Substitution analysis of a nanobody designed against a bacterial zinc ribbon domain-containing protein

Target sequence: METCPTCHAALKGEIRCRRCKTDLSRAADTASKAESHRLAAVEAYRSGRYEEMRRHAGRSFSLQRTPKNTPLFACAALLCGDYGLAVKLWKLHTGVRPTDKPFAPKKFPPQSQFP

Starting nanobody (VHH) sequence, numbered sequentially: QVQLAETGGGLVQPGGARTLSCAASESSGIILAMGWYRQAPGKPRELVAEIMLLGLTLYGDSLKGRFTISRDNAANTVNLQMNNLAPEDTALYYCNARVFRRGRLFAYWGQGTQVTVSS

Predicted starting complex, target first:
Amino acid sequence: METCPTCHAALKGEIRCRRCKTDLSRAADTASKAESHRLAAVEAYRSGRYEEMRRHAGRSFSLQRTPKNTPLFACAALLCGDYGLAVKLWKLHTGVRPTDKPFAPKKFPPQSQFP
Amino acid sequence: QVQLAETGGGLVQPGGARTLSCAASESSGIILAMGWYRQAPGKPRELVAEIMLLGLTLYGDSLKGRFTISRDNAANTVNLQMNNLAPEDTALYYCNARVFRRGRLFAYWGQGTQVTVSS
């Protein structure tokens, strides 16, 4: 992006638009916070703390949806027994319904196959 | 029960490469994750690599990007590509599967395959 999304002035590599004074540093800060929460969720998963994993993965996802944090949040939802959320996040990540096409490398089963 | 069959171990020279494979038998649950752990004599077992449901991959801290895990959909198999091997990679490598069933996560282990890096 070479133009300010607000006023269309050339940015010329600045994070603050010289014309409308829009500061883009908040977007960069949000991305950094989302990545920090994603890493915390991974650490919680490795330690078997699945509710903590869900909180961090959820926060990461709500700050900035990414290809890395969406499947993490889906796995956290599954591990915490929130199967409805897990299916929704799986569909969001793959763009494919569980019943329409096989998931590659592994098909995510319908909710009826959970306990 | 899930049975795990490991292949690909053996002797390799420093700087060399090797691929480990692990095939899982049919399971009544959801295979949430499959991957590899390793254990050198006198040391604790450590995570090498894991591939989770939806393709998410996790790696152990000490690998420096030298190892890659992938899944072969046709055979319910995970592969570990190991590059630039060094003597400190000498260990017994265990396949692991984590199966989600009845609201719980169960771990299954292979018998292990030896990788030895020496000149």
């Amino acid at each position: 992006m070479e133009t300010c999304p607000t006023c269309h002035a050339a940015l010329k590599g600045e994070i603050r638009c010289r014309r409308c004074k829009t500061d883009l540093s908040r977007a960069a800060d949000t991305a950094s916070k989302a990545e920090s929460h994603r890493l915390a969720a991974v650490e919680a998963y490795r330690s078997g703390r699945y509710e903590e994993m869900r909180r961090h993965a959820g926060r990461s996802f709500s700050l900035q949806r990414t290809p890395k944090n969406t499947p993490l949040f889906a796995c956290a939802a599954l591990l915490c027994g929130d199967y409805g959320l897990a299916v929704k996040l799986w569909k969001l990540h793959t763009g494919v319904r569980p019943t329409d096409k096989p998931f590659a490398p592994k098909k995510f089963p319908p909710q009826s196959q959970f306990p | 029960q899930v049975q795990l069959a490991e292949t690909g171990g053996g002797l390799v020279q420093p700087g060399g490469a090797r691929t480990l494979s692990c095939a899982a038998s049919e399971s009544s649950g959801i295979i949430l994750a499959m991957g590899w752990y390793r254990q050198a004599p006198g040391k604790p077992r450590e995570l090498v690599a894991e591939i989770m449901l939806l393709g998410l991959t996790l790696y152990g801290d000490s690998l420096k990007g030298r190892f890659t895990i992938s899944r072969d959909n046709a055979a319910n198999t995970v592969n570990l590509q190991m590059n630039n091997l060094a003597p400190e990679d000498t260990a017994l490598y265990y396949c692991n599967a984590r199966v989600f069933r009845r609201g719980r996560l169960f771990a299954y282990w292979g018998q292990g395959t030896q990788v030895t890096v020496s000149s």

All structures and effects described here come from computational models, and none has been checked by experiment.

(1) The nanobody mutant Leu32Thr/Tyr59Arg is expected to reduce affinity sharply relative to the starting design. In CDR1, Leu32 originally rests against target Leu79, whereas Tyr59 in CDR2 has no stable partner. The mutant cannot be placed reliably on the target. Shrinking a hydrophobic contact residue and making it polar may be costly, but the two substitutions cannot be separated.

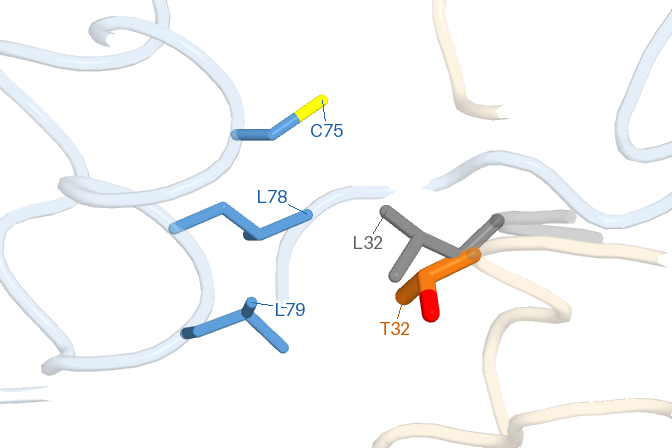
Leu32Thr beside target Cys75, Leu78 and Leu79, with the old side chain gray, the new one orange and target residues blue. Each close-up shows one of several predicted models, with close polar atoms joined by dashes; the description keeps to bonds found in a majority of the models.

(2) Glu50Arg/Leu58Gly is predicted to be strongly deleterious. In the starting CDR2, Glu50 hydrogen-bonds to and lies against target Tyr45, while Leu58 covers target Val42 and Tyr45. No dependable binding mode emerges for the mutant, plausibly because Tyr45 loses a hydrogen-bond acceptor and a nonpolar neighbor at once.

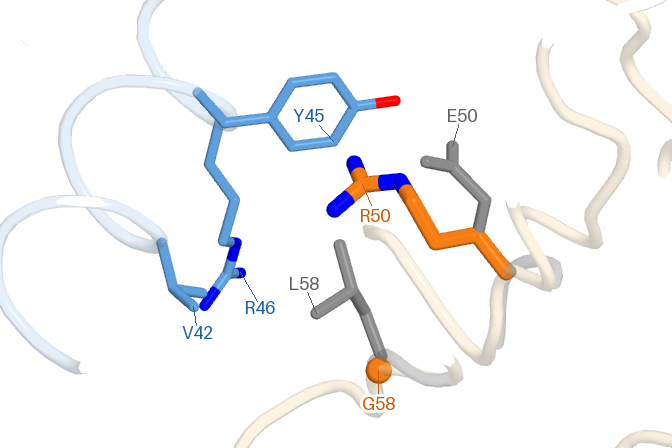
Glu50Arg/Leu58Gly laid onto the earlier pose, with target Val42, Tyr45 and Arg46.

(3) With Ile31Glu/Leu53Tyr, predicted affinity decreases. Ile31 has no consistent target contact, and Leu53 only grazes target Cys75 and Leu78. In the mutant, Glu31 forms a salt bridge with target Lys107, and Tyr53 meets target Trp90, Lys107 and Phe108. Nanobody Ile30 and Leu32 also gain contacts, so the contacts do not explain the decline.

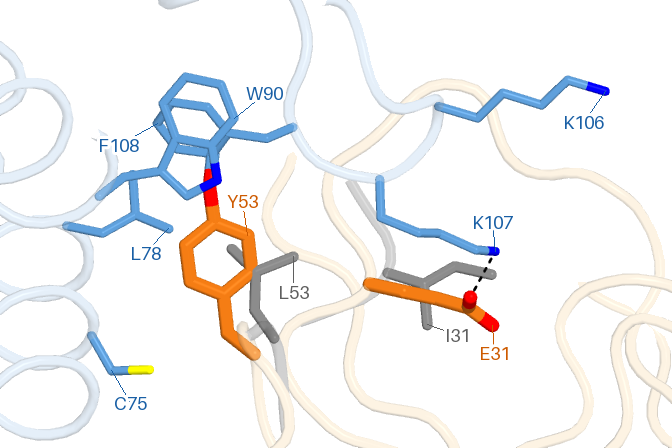
Ile31Glu/Leu53Tyr with target Cys75, Leu78, Trp90, Lys107 and Phe108.

(4) Met52Ile is expected to reduce affinity. Both side chains contact target Tyr45 and Cys75 from CDR2. Since the partners are unchanged, shape may be responsible: flexible, unbranched methionine could fit between them more closely than β-branched isoleucine.

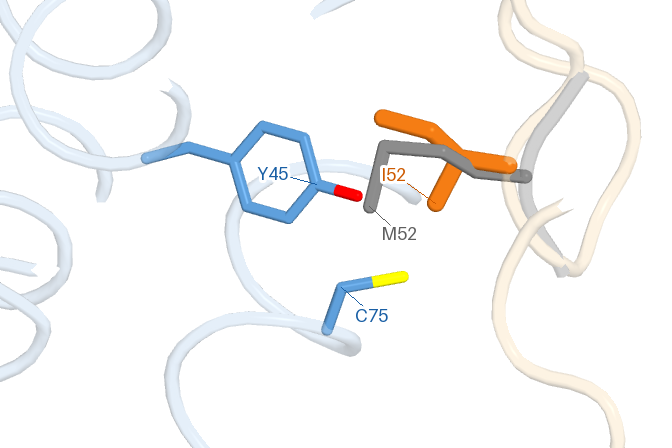
Met52Ile with target Tyr45 and Cys75.

(5) Leu32Val/Arg102Trp is predicted to be deleterious. Val32 gives up the leucine's contact with target Leu79 and only brushes target Leu78. In CDR3, Arg102 lightly touches target Pro115, and its replacement finds no lasting partner. Nanobody Leu53 gains target Trp90, which may not offset the looser packing at position 32, although neither substitution is isolated.

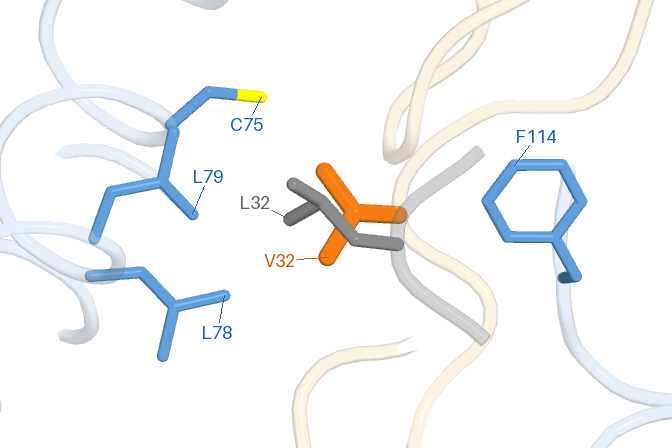
Leu32Val with target Cys75, Leu78, Leu79 and Phe114.

(6) For Ile31Ala/Arg98Trp, predicted affinity falls steeply. Ile31 makes no regular target contact, and Arg98 in CDR3 only skims target Tyr45, yet the mutant has no well-defined placement. The original contacts offer little explanation; a bulky indole at the base of CDR3 might crowd neighboring interface residues.

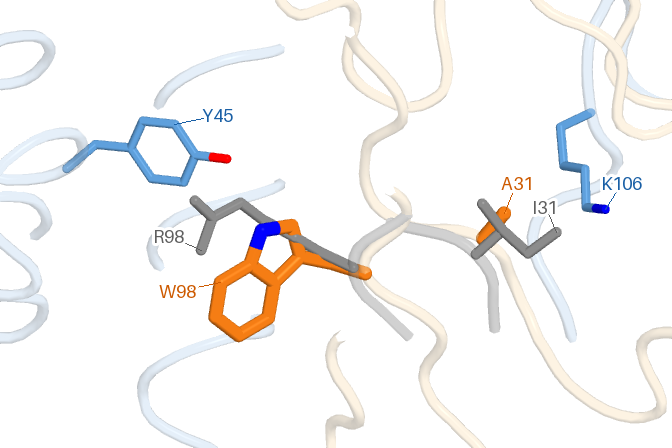
Ile31Ala/Arg98Trp laid onto the earlier pose, with target Tyr45 and Lys106.

(7) Gly103Trp is expected to lower affinity. The CDR3 glycine sits at the fringe of target Tyr83 and Pro115. Tryptophan reaches target Gly81 and Phe114, but the nanobody shifts and its Phe100 loses target Tyr83. The added bulk appears to come at the expense of existing packing.

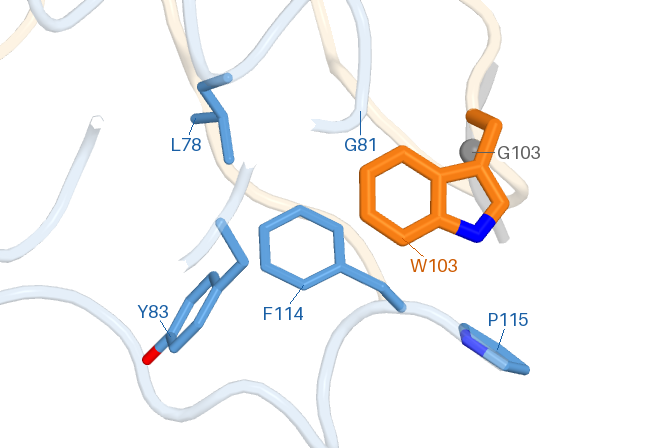
Gly103Trp with target Gly81, Tyr83, Phe114 and Pro115.

(8) Predicted affinity decreases for Met52Val/Leu53Ile. Val52 keeps target Tyr45 but no longer reaches target Cys75. Ile53 settles against target Trp90, in place of the leucine's slight contacts with Cys75 and Leu78, and the pose moves. The result agrees with mutant 4 in suggesting that β-branching suits position 52 poorly, though Ile53 may contribute.

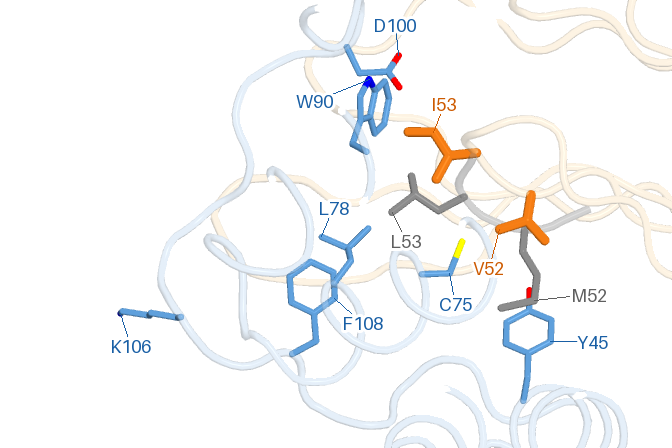
Met52Val/Leu53Ile with target Tyr45, Cys75, Leu78 and Trp90.

(9) Ile30Leu/Arg98Lys is expected to enhance affinity. In CDR1, Ile30 contacts target Pro109 and Phe114, while Leu30 retains only Pro109. Lys98, like the arginine, makes marginal contact with target Tyr45. These contacts do not account for the gain, and neither conservative substitution can be credited alone. Both are carried forward as the running best.

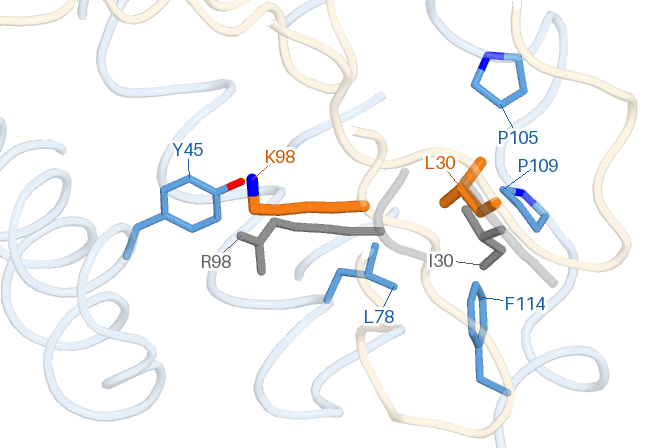
Ile30Leu/Arg98Lys with target Tyr45, Pro109 and Phe114.

(10) Ile31Tyr/Glu50Ile is predicted to be highly deleterious relative to the new running best. Ile31 has no steady partner, but Glu50 supplies a hydrogen bond to target Tyr45 that an isoleucine side chain cannot make. The mutant's placement is uncertain. Together with mutant 2, this points to a role for the carboxylate, although both mutants carry a second substitution.

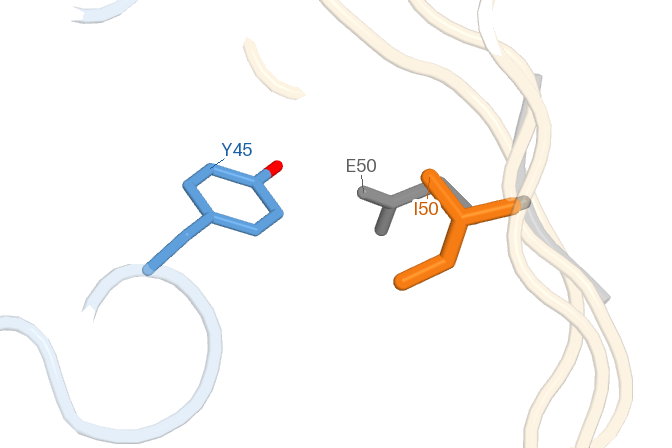
Glu50Ile laid onto the earlier pose, with target Tyr45.

(11) Leu32Asn/Met34Lys is expected to reduce affinity greatly. Asn32 exchanges packing against target Leu79 for a hydrogen bond to the backbone of target Leu78. Lys34 just reaches target Gln111, where the methionine had no stable contact. The pose shifts and CDR2 finds some new partners, but Glu50 loses its packing on target Tyr45 and Leu54 leaves target Pro71 and His93. Position 34 usually faces the nanobody core, so a charge there may also be disruptive.

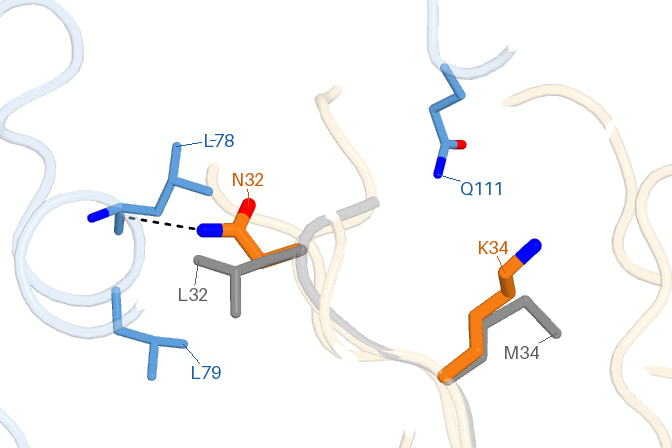
Leu32Asn/Met34Lys with target Leu78, Leu79 and Gln111, the old binder laid onto the new pose.

(12) With Phe100Ile, predicted affinity declines. From CDR3, Phe100 spans target Leu78, Leu79, Tyr83 and Phe114, whereas isoleucine keeps only Leu78 and Phe114. Gains elsewhere, including a salt bridge from nanobody Asp61 to target Arg46, do not compensate. This broad hydrophobic patch seems to need the reach of the ring.

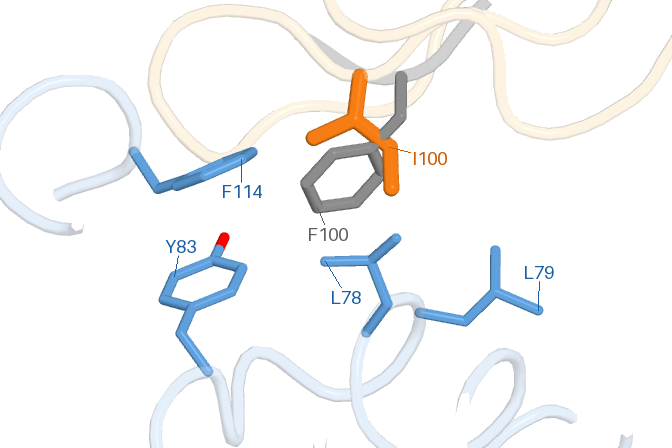
Phe100Ile with target Leu78, Leu79, Tyr83 and Phe114.

(13) Arg102Met is predicted to be neutral. Either side chain makes only glancing contact with target Pro115, suggesting that the positive charge at this peripheral position contributes little. The running best keeps Arg102.

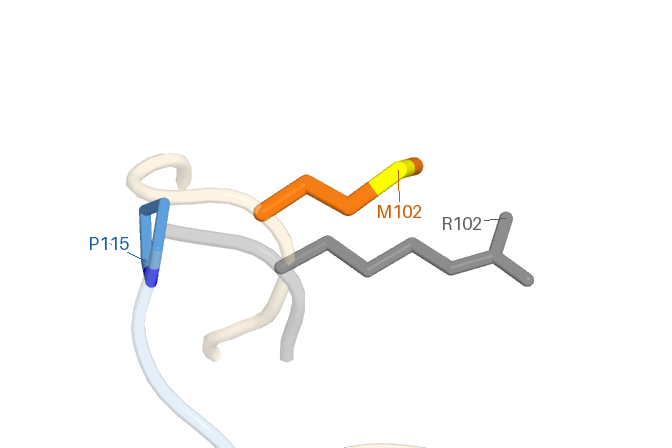
Arg102Met with target Pro115.

(14) Leu32Ile/Leu53Lys brings a large decrease in predicted affinity. Ile32 keeps only a faint contact with target Leu79. Leu53 lightly borders target Pro71, Cys75, Leu78 and Phe108, but Lys53 has no consistent partner, and the nanobody adopts a different pose. A charge in these nonpolar surroundings and poorer packing at position 32 could both be responsible.

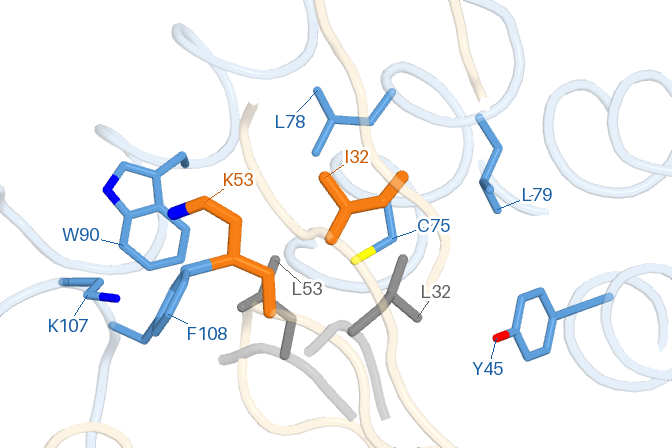
Leu32Ile/Leu53Lys with target Cys75, Leu78, Leu79 and Phe108.

(15) Lys98Leu/Leu105Ile is expected to reduce affinity severely. In the running best, Lys98 grazes target Tyr45, and Leu105 in CDR3 lies against target Leu79. The mutant yields no trustworthy complex. As in mutant 6, position 98 becomes hydrophobic, which may be unfavorable, but the altered branching at 105 could matter as well.

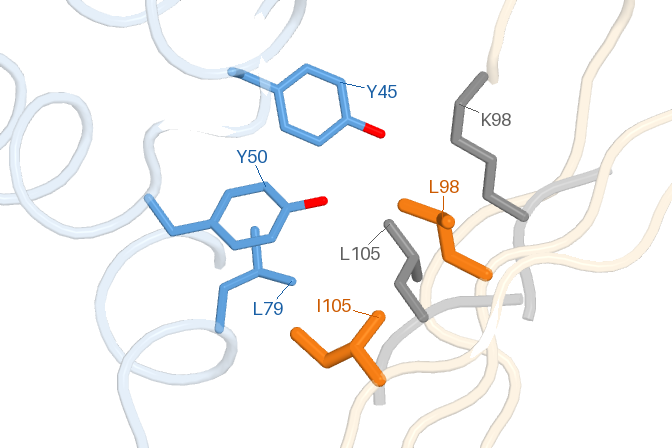
Lys98Leu/Leu105Ile with target Tyr45, Tyr50 and Leu79.

(16) Predicted affinity increases with Leu32Phe. Where leucine contacts only target Leu79, phenylalanine engages target Tyr45, Cys75, Leu78 and Leu79. The ring probably fills space among these helical residues that the smaller side chains leave empty. Phe32 joins Leu30 and Lys98 in the running best.

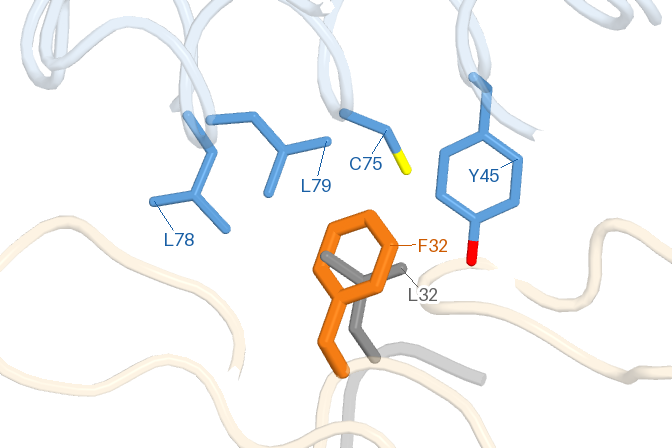
Leu32Phe with target Tyr45, Cys75, Leu78 and Leu79.

(17) Leu53Phe leaves predicted affinity essentially unchanged. In the Phe32 background, Leu53 contacts target Trp90 and Pro105. Phenylalanine turns to target Leu78 instead, and nanobody Leu54 loses target His93. One set of hydrophobic contacts appears to be traded for another of similar value, and Leu53 is retained.

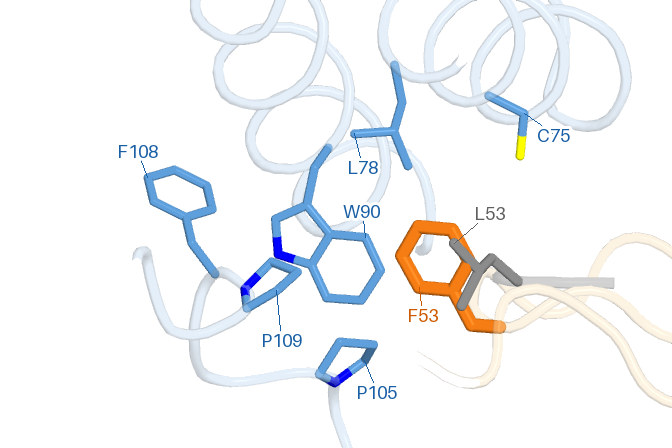
Leu53Phe with target Leu78, Trp90 and Pro105.

(18) Leu54Ile/Leu105Gly is predicted to be deleterious. Leu54 in CDR2 contacts target Pro71, Trp90 and His93, whereas Ile54, in a different pose, meets Pro71, Leu72 and Cys75. Gly105 forms a backbone hydrogen bond to target Tyr83 but forfeits the leucine's contact with target Leu79. Either loss of packing might underlie the rearrangement.

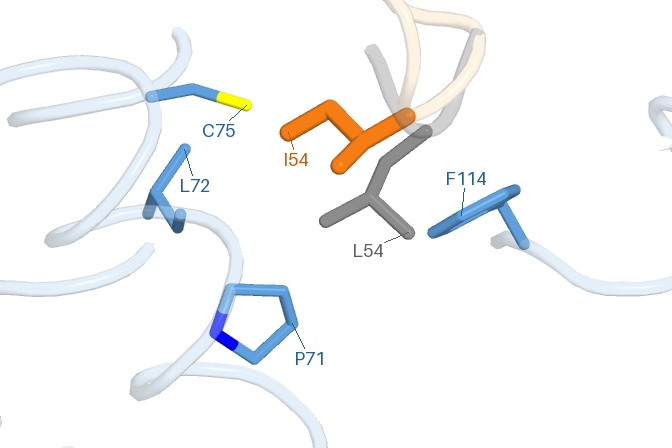
Leu54Ile with target Pro71, Leu72, Cys75 and Phe114, the old binder laid onto the new pose.

(19) Phe32Trp is expected to reduce affinity. The indole keeps target Cys75, Leu78 and Leu79 and hydrogen-bonds to target Tyr45 instead of packing against it. Nanobody Leu30 and Leu53 gain contacts with the target's C-terminal loop, but Leu54 loses target Pro71 and His93, and Phe100 loses target Leu78. Tryptophan may be large enough to displace its neighbors from the helices.

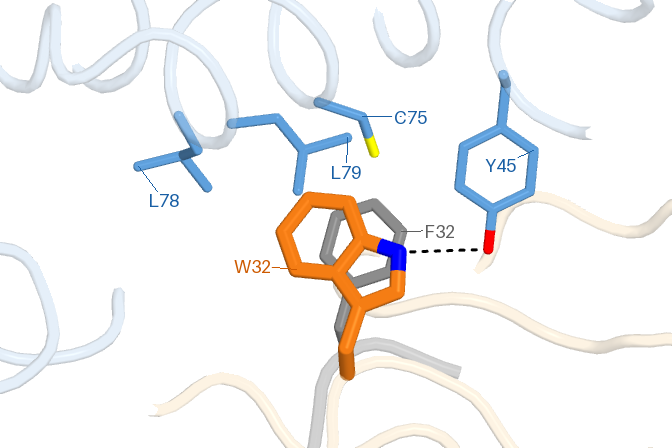
Phe32Trp with target Tyr45, Cys75, Leu78 and Leu79.

The best design overall is mutant 16, Ile30Leu/Leu32Phe/Arg98Lys. Its interface is modelled with confidence, and its predicted affinity is far higher than that of the starting design.

Final nanobody sequence: QVQLAETGGGLVQPGGARTLSCAASESSGLIFAMGWYRQAPGKPRELVAEIMLLGLTLYGDSLKGRFTISRDNAANTVNLQMNNLAPEDTALYYCNAKVFRRGRLFAYWGQGTQVTVSS

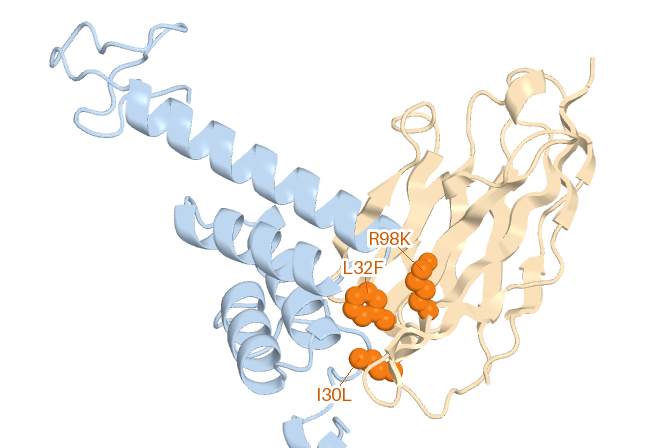
The final complex, with the target pale blue, the nanobody pale orange and the side chains that differ from the start as orange spheres.

The predictions favor close hydrophobic packing on the target's helices, centered on Tyr45, Cys75, Leu78 and Leu79. Nanobody position 32 reaches all four with phenylalanine, which is preferred to both leucine and tryptophan. Methionine at 52 is favored for target Tyr45 and Cys75, and phenylalanine at 100 for target Leu78, Leu79 and Tyr83. Glu50 provides the hydrogen bond to target Tyr45 and appears worth keeping, although it is never substituted alone.

Nanobody leucines complete the interface: Leu54 and Leu56 around target Pro71, with Leu54 extending to Trp90 and His93, Leu58 on Val42 and Tyr45, and Leu105 on Leu79. Leu30, which contacts target Pro109, and Lys98 are favored as a pair. Nanobody position 53 accepts leucine or phenylalanine, and position 102 arginine or methionine.

The models disfavor isoleucine at nanobody positions 52 and 100 and tryptophan at 103. On the weaker evidence of double mutants, they also disfavor small, polar or β-branched residues at 32, lysine at 34 or 53, and hydrophobic residues at 98. New hydrogen bonds and salt bridges bring no predicted benefit in these mutants when existing hydrophobic packing is lost.